# Reshaping a nanobody against an electron transfer flavoprotein

The starting design is a 126-residue nanobody (VHH) directed at an electron transfer flavoprotein subunit alpha/FixB family protein from Betaproteobacteria, possibly a single domain of it.

Target: MKHILVIAKHNQAEALRVAAGLTLLNDAVRVIVPGPLAQTPAVTEQTEVLDFAEVPCEELADAPAPAAVIATAILESQVLYVI

Starting nanobody: QVQLQESGGGLVAAGGSLRLSCAASGNISGINLMGWYRQAPGKERELVASISSRGTTIYADSVKGRFTISRDNAKNTVYLAMASLKPEDTAVYYCAAFARVPAGPRRRYLKLEGYWGQGTQVTVSS

In silico complex, binder last:
């Protein structure tokens, strides 16, 4: 079991879809979205898929300490995707 | 819904030591990261050290090797042991706690909420 971090930086819908696919293996997946989650159907549908799969998805748009949160998440993971 | 109480600041000579404490109370179940920030006159608030609920620590480069953050989960308290203090460590030190809360339509994702203490002054004389 690997701890996988997906950072949804450039293409949120693709990042979330990739994260959902990664759960098909015996790996622990979590998602960080540095900016505001888009309220598009594509992104909203993927947040529902991740919620169903029990993949944490954390939005940091107005977070008080985004750098510390991101750094901690990276240190706690073995595999990192930035999409 | 989270209250943070800081203690342990004060005046100390260069090379000295201090230990800051921050006790969290209230609705603490969602807290996954706690830490210390500081703000010196004329500067922006900066991270000093943080510790996650899993024990992962981060230190600012300027304090590595001199400061140690630790956490007592039973007391919901974090500590900052400060050694080899320098005049440039003079600042107001703020305890911070960050909690993940459900957010968005149908509560499908998490947002980070932040809580701050009132600050405690640390003054290091040369």
């Amino acid at each position: 079991m690997k701890h996988i971090l997906v950072i949804a930086k450039h293409n949120q819908a693709e990042a979330l879809r990739v994260a959902a696919g990664l759960t098909l293996l015996n790996d622990a997946v979590r998602v960080i979205v540095p900016g505001p989650l888009a309220q598009t159907p594509a992104v909203t549908e993927q947040t529902e898929v991740l919620d169903f799969a029990e993949v944490p998805c954390e939005e940091l748009a107005d977070a008080p300490a985004p750098a510390a949160v991101i750094a901690t998440a990276i240190l706690e993971s073995q595999v990192l995707y930035v999409i | 819904q989270v209250q943070l109480q800081e203690s342990g600041g004060g005046l100390v000579a260069a090379g000295g030591s201090l230990r800051l404490s921050c006790a969290a109370s209230g609705n603490i179940s969602g807290i996954n990261l706690m830490g210390w920030y500081r703000q010196a006159p004329g500067k922006e608030r900066e991270l000093v050290a943080s510790i996650s609920s899993r024990g992962t620590t981060i230190y600012a480069d300027s304090v590595k090797g001199r400061f140690t953050i630790s956490r007592d989960n039973a007391k919901n308290t974090v500590y900052l042991a400060m050694a080899s203090l320098k005049p440039e460590d003079t600042a107001v030190y703020y305890c911070a706690a960050f909690a993940r809360v459900p957010a968005g339509p149908r509560r499908r994702y998490l947002k980070l909420e932040g809580y701050w203490g009132q600050g405690t002054q640390v003054t290091v004389s040369s």

Residues are numbered sequentially along each chain, not by an antibody scheme. The nanobody's CDR2 lies against the target helix bearing T72, L75 and E76, and L33 of CDR1 touches the same helix at A68 and V69. CDR3 runs alongside the target's C57–E59 strand, pairing backbone to backbone.

Every structure and effect here is predicted; none comes from measurement. All replacements are in the nanobody, and each mutant is compared with the template, the best design up to that point.

## 1. T56K, K111H and L112K

T56 in CDR2 touches target T72, L75 and E76, hydrogen-bonding to E76. In CDR3, K111 grazes target E59, and L112 rests on L60 and V69. After these replacements, does predicted binding go down?

Yes, steeply. The mutant has no reliable docking position. Putting charge on two partly nonpolar patches may be responsible, but the three effects cannot be separated.

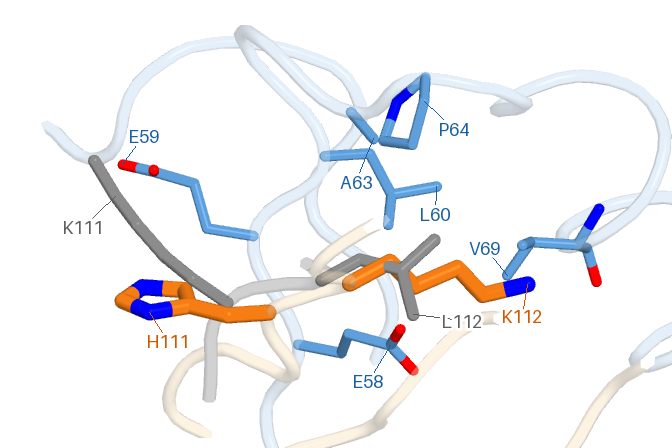
L112K and K111H overlaid on the template's pose near target E59, L60 and V69, with old side chains gray, new ones orange and target residues blue. Throughout, dashed lines are the polar contacts of just the one model drawn; only those that persist from model to model count as bonds in the text.

## 2. T56N

Only T56 changes, with its hold on target T72, L75 and E76. What is the likely effect?

A large predicted loss, with no dependable pose. Asparagine can also form hydrogen bonds, so threonine's branched shape, which combines a hydroxyl with a methyl, probably matters.

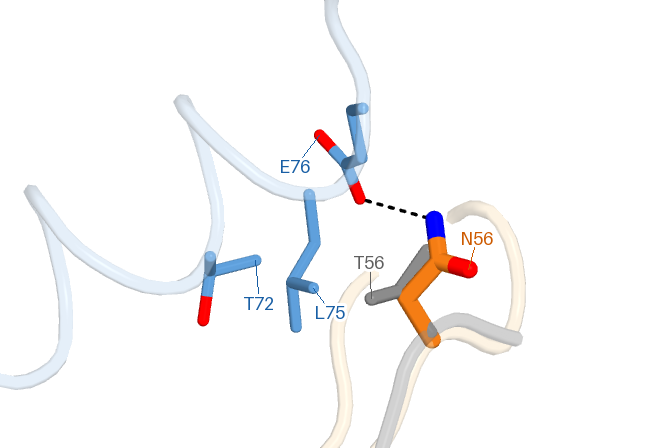
T56N beside target T72, L75 and E76.

## 3. F98K

F98 in CDR3 lies against target P64. What is the verdict on lysine here?

Strongly unfavourable: predicted binding is much weaker and the placement becomes uncertain. This nonpolar target loop probably offers nothing to compensate a partly buried charge.

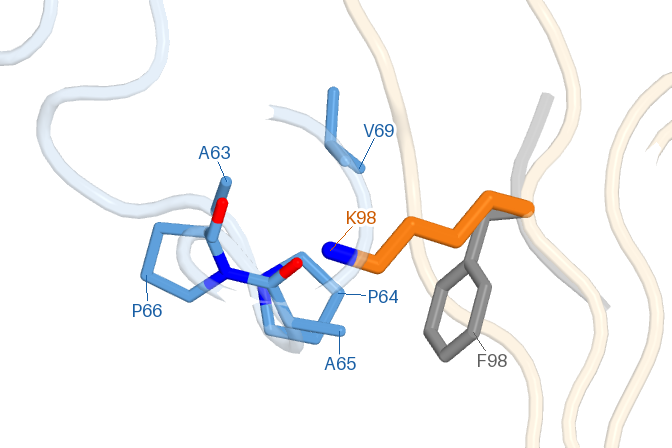
F98K overlaid on the template's pose near target P64, A65 and V69.

## 4. F98H, Y109L and L110F

F98 touches target P64, and Y109 touches L37, C57 and E59. L110 leans on target E58 and forms backbone hydrogen bonds with C57 and E59. Is this mutant an upgrade?

Yes, predicted binding improves, and it becomes the template. H98 reaches target V69 as well as P64, L109 keeps L37 and C57, and F110 preserves the strand pairing. The nanobody's R106 also gains contact with target E48 and D51, and R107 with D51. The loop may be better seated, though no single replacement can take the credit.

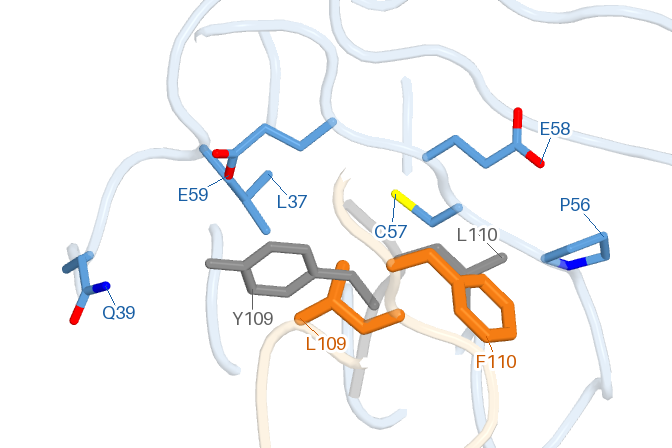
L110F and Y109L near target L37 and P56–E59.

## 5. R108Y

In the template, R108 of CDR3 touches target D51, E54 and V55, with a salt bridge to E54. Its backbone bonds to D51 and C57. Would one anticipate weaker predicted binding with tyrosine?

No, better binding is predicted, and R108Y is carried forward. Y108 keeps the backbone bonds and still lies on target D51 and E54. A flat, less flexible side chain may cover this surface well enough to outweigh the lost salt bridge.

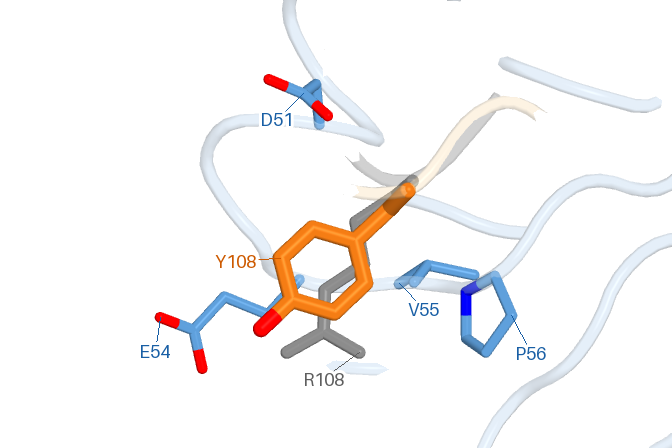
R108Y beside target D51, E54, V55 and P56.

## 6. S52F

S52 in CDR2 hydrogen-bonds to target E76. Suppose phenylalanine stood there: would the modelled binder be poorer?

Yes, far poorer in the prediction, with no convincing pose. The ring cannot replace the hydroxyl's bond and is probably too large to fit against the helix.

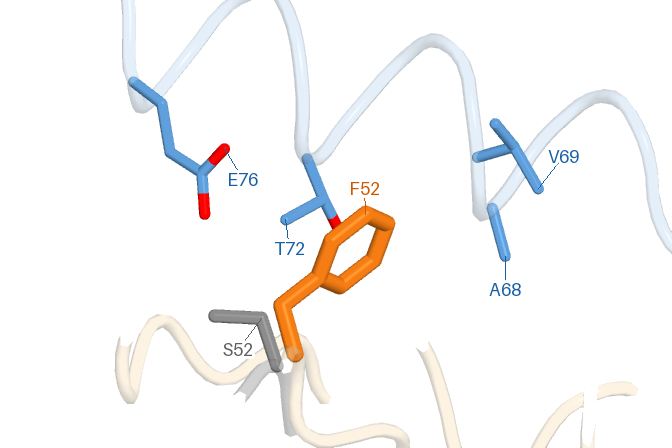
S52F near target A68, T72 and E76.

## 7. S50L

S50 in CDR2 only brushes target A68 and T72. With leucine, does predicted binding fall?

Yes, sharply. L50 merely skims target A68, while the nanobody's L33 loses its contact with that residue. The extra bulk may disturb neighbouring packing without adding any of its own.

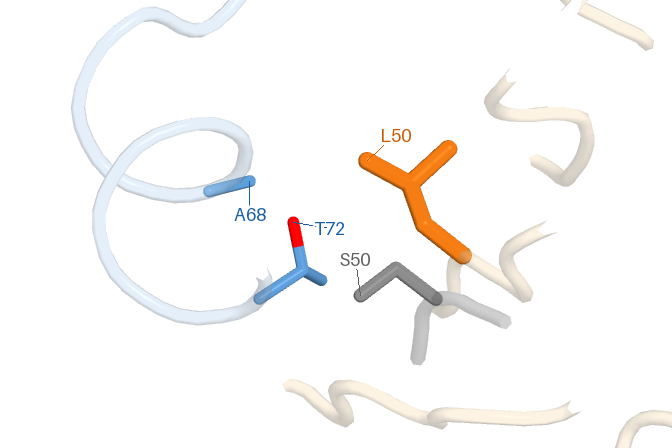
S50L near target A68 and T72.

## 8. G114Y

G114 in CDR3 makes marginal contact with target P64. What is tyrosine likely to do?

It lowers predicted binding. Y114 gains contact with target A63 and A65, but a hydrogen bond from the nanobody's H98 to the P64 backbone disappears. The large ring may crowd this corner.

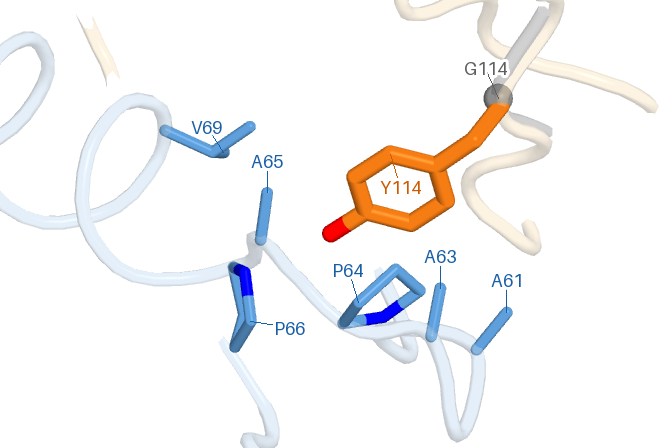
G114Y beside target A63, P64 and A65.

## 9. F110V

F110 lies on target E58 and pairs through its backbone with C57 and E59. How does valine fare?

Unfavourably, with weaker predicted binding. V110 keeps the same partners, so contacts alone do not explain this. The smaller side chain may simply cover less of the strand.

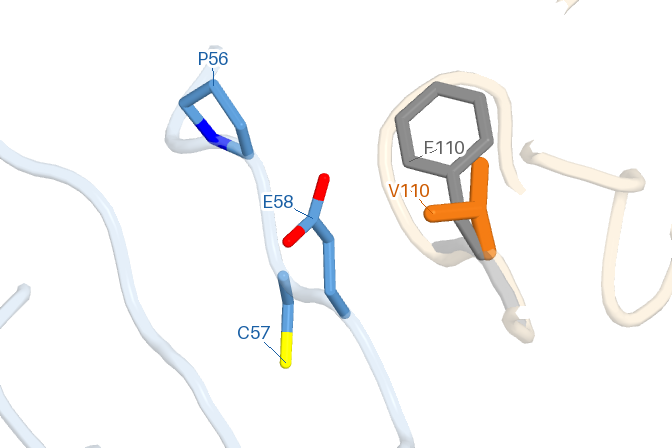
F110V beside target P56, C57 and E58.

## 10. R100H

R100 in CDR3 forms a salt bridge with target E58 but also sits near the target's positively charged R30. Is histidine an upgrade?

No, it is a predicted downgrade. H100 touches and hydrogen-bonds to target E58, but the nanobody's Y108 loses its packing on D51, and F110 its packing on E58. The rigid ring may unsettle the loop.

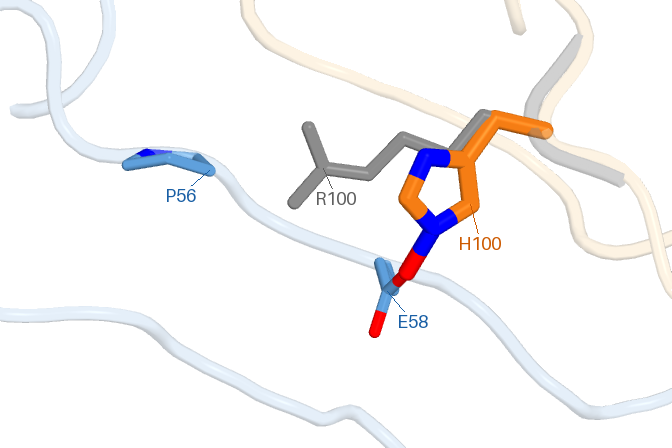
R100H near target P56 and E58.

## 11. R100T

The same arginine, close to target E58 and R30, now becomes threonine. Is the mutant predicted to bind less well than the template?

No, stronger binding is predicted, and this mutant becomes the template. T100 touches and hydrogen-bonds to target E58. The nanobody's Y108 and F110 now reach target P56, and H98 bonds to the A65 backbone, although K111 loses E59. Histidine also removes the arginine's charge, so threonine's advantage probably involves its compact size.

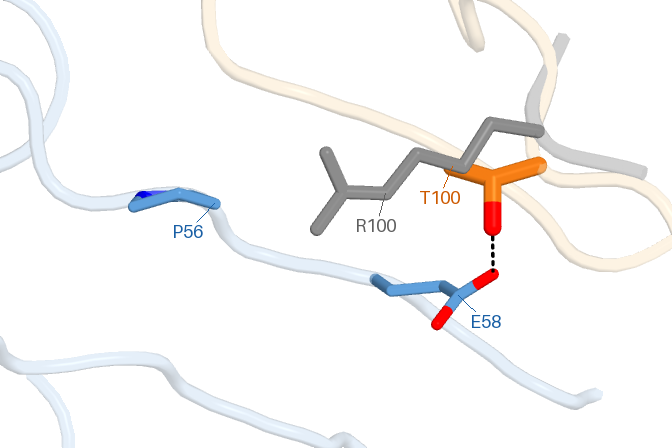
R100T near target P56 and E58.

## 12. L112P

L112 now contacts target E58, L60, A63 and V69, and shares a backbone hydrogen bond with E59. Suppose it were proline: would modelled binding suffer?

Yes, predicted binding weakens. P112 keeps only target L60 and A63, and the nanobody's H98 loses its bonds to P64 and A65. Proline lacks a backbone NH and has a shorter reach, which probably costs both strand pairing and packing.

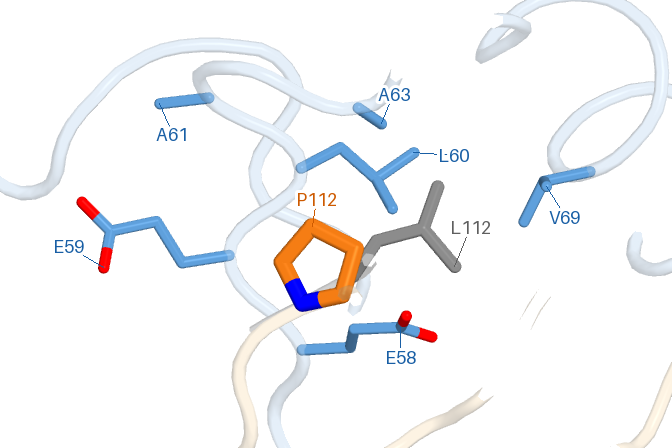
L112P near target E59, L60, A63 and V69.

## 13. H98V

H98 hydrogen-bonds to the backbone of target P64 and A65 and touches V69. Does valine reduce predicted binding?

Yes, it does. V98 keeps V69 but cannot make those side-chain bonds, and the nanobody's T100 loses target E58. Since lysine also fares poorly here, the site seems to suit a ring, perhaps especially a polar one.

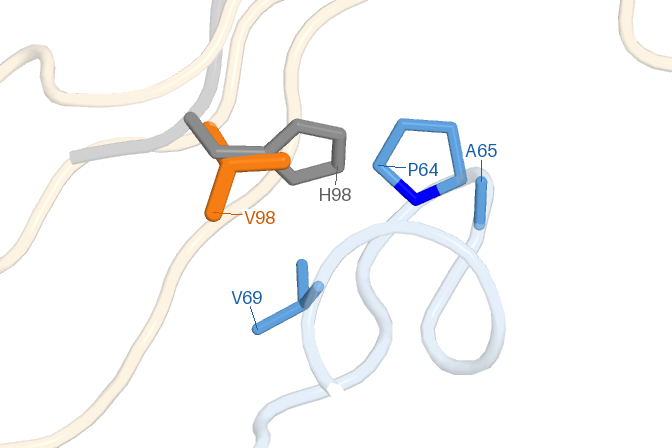
H98V beside target P64, A65 and V69.

## 14. N32H, F110M and L112R

N32 in CDR1 grazes target E58. F110 covers target P56 and E58, while L112 touches E58, L60, A63 and V69. What is the likely combined effect?

A large predicted loss. H32 has no consistent target contact, and M110 misses P56. R112 gains a salt bridge with target E58 but brings its charge near R30 and the nonpolar patch. Any of these changes could contribute.

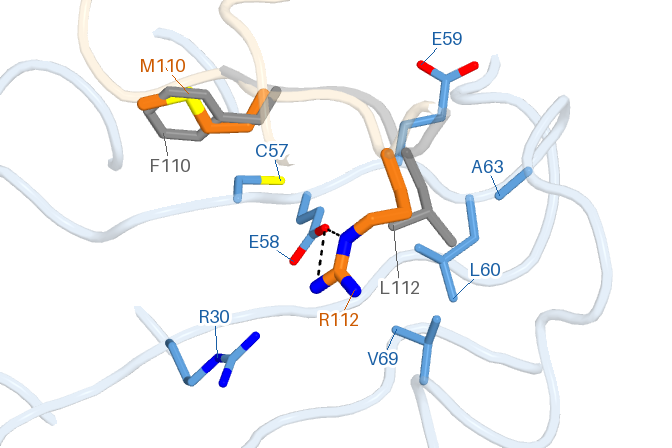
L112R and F110M near target R30, E58, L60 and V69.

## 15. S52N, T56P and T57I

In CDR2, S52 and T56 both hydrogen-bond to target E76, T56 also touches T72 and L75, and T57 skims L75. What is the verdict on replacing all three?

Very unfavourable: predicted binding drops steeply, and no trustworthy pose emerges. Losing both hydroxyls that hold E76 is a plausible cause, though proline might also distort the loop.

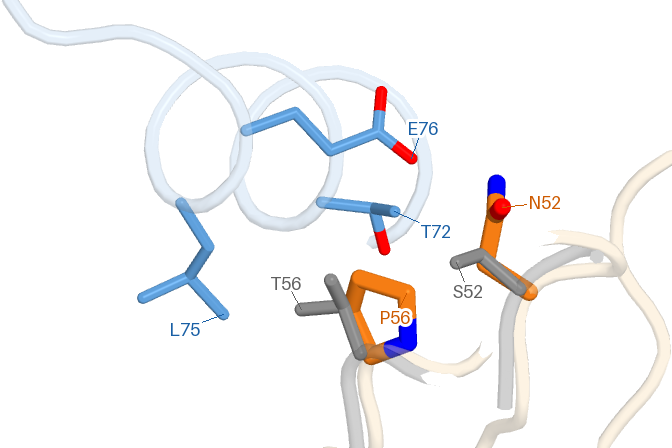
T56P and S52N near target T72, L75 and E76.

## 16. G114S

G114 still only brushes target P64. Is serine an upgrade?

No, it is a sideways move in predicted binding, and the template keeps glycine. S114 makes no lasting target contact. The nanobody's H98 loses its bonds to target P64 and A65, while L47, I58 and H98 gain packing on A68, T72 and P66 respectively, perhaps in compensation. The P64 bond is lost with tyrosine too, so bulk may better explain that mutant's decline.

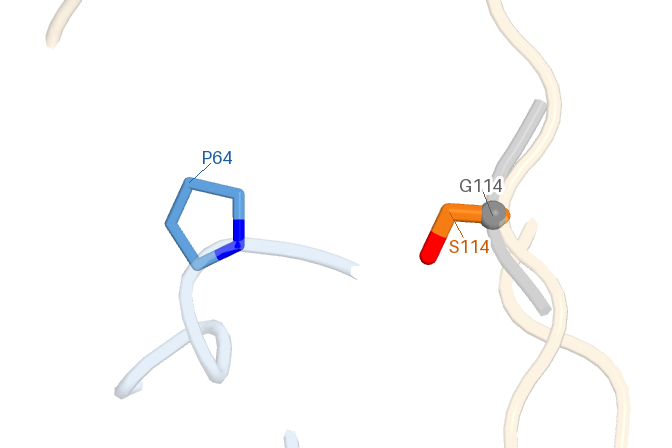
G114S near target P64.

## 17. Y108R

Y108 now spreads over target D51, E54, V55 and P56. Would one anticipate weaker predicted binding on returning to arginine?

Yes, the mutant is predicted to bind less well. R108 restores the salt bridge with target E54, and the nanobody's R54 gains one with E76, but the P56 contact goes. As in mutant 5, ring packing seems more valuable here than charge pairing.

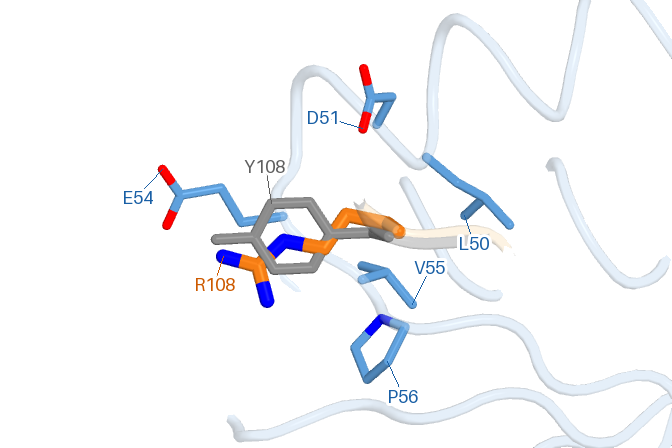
Y108R beside target D51, E54, V55 and P56.

## 18. T56R

T56 still rests on target T72 and L75 and hydrogen-bonds to E76. Suppose arginine took its place: would the modelled binder be poorer?

Yes, it is predicted to be poorer. R56 touches the same three target residues, but bonds to the L75 backbone instead of E76 and forms no salt bridge. Together with T56N, this suggests a specific fit for threonine.

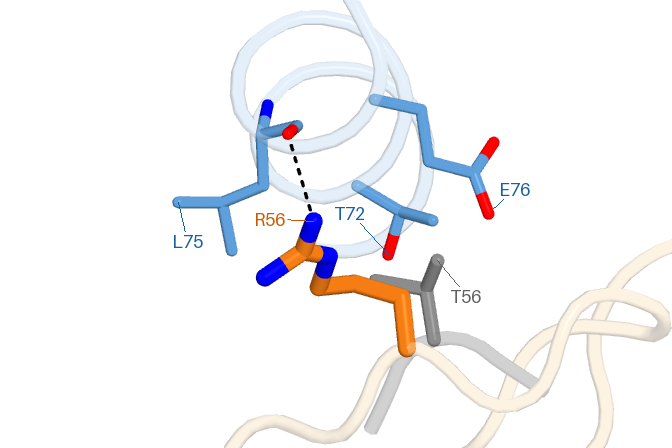
T56R beside target T72, L75 and E76.

## The final design

The best design is mutant 11, carrying F98H, R100T, R108Y, Y109L and L110F, all in CDR3. Its interface is modelled with confidence, and its predicted binding is far better than that of the starting design.

Final nanobody: QVQLQESGGGLVAAGGSLRLSCAASGNISGINLMGWYRQAPGKERELVASISSRGTTIYADSVKGRFTISRDNAKNTVYLAMASLKPEDTAVYYCAAHATVPAGPRRYLFKLEGYWGQGTQVTVSS

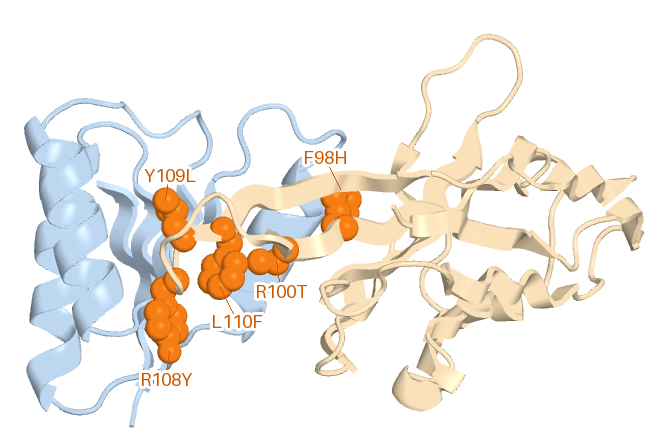
The whole final complex, with the target pale blue, the nanobody pale orange and side chains that differ from the start as orange spheres.

## What this target wants from a binder

On the target's T72–E76 helix face, the predictions favour small CDR2 side chains: serine at 50, and the hydroxyls of S52 and T56 holding E76. The nanobody's L33 and I58 add nonpolar packing along that helix.

Along the target's C57–E59 strand, they favour backbone pairing from CDR3 positions 108, 110 and 112. The preferred side chains are aromatic rings at 108 and 110, covering target P56 and its neighbours, and leucine at 112, against L60 and V69. Compact, polar T100 suits target E58, and H98 suits the P64–A65 backbone. L109 touches target L37, though its contribution is never tested alone.

The predictions disfavour bulk at nanobody positions 50, 52 and 114, lysine or valine at 98, and proline at 112. They also caution against answering every acidic target residue with arginine: at 56, 100 and 108, a well-fitting neutral side chain does better.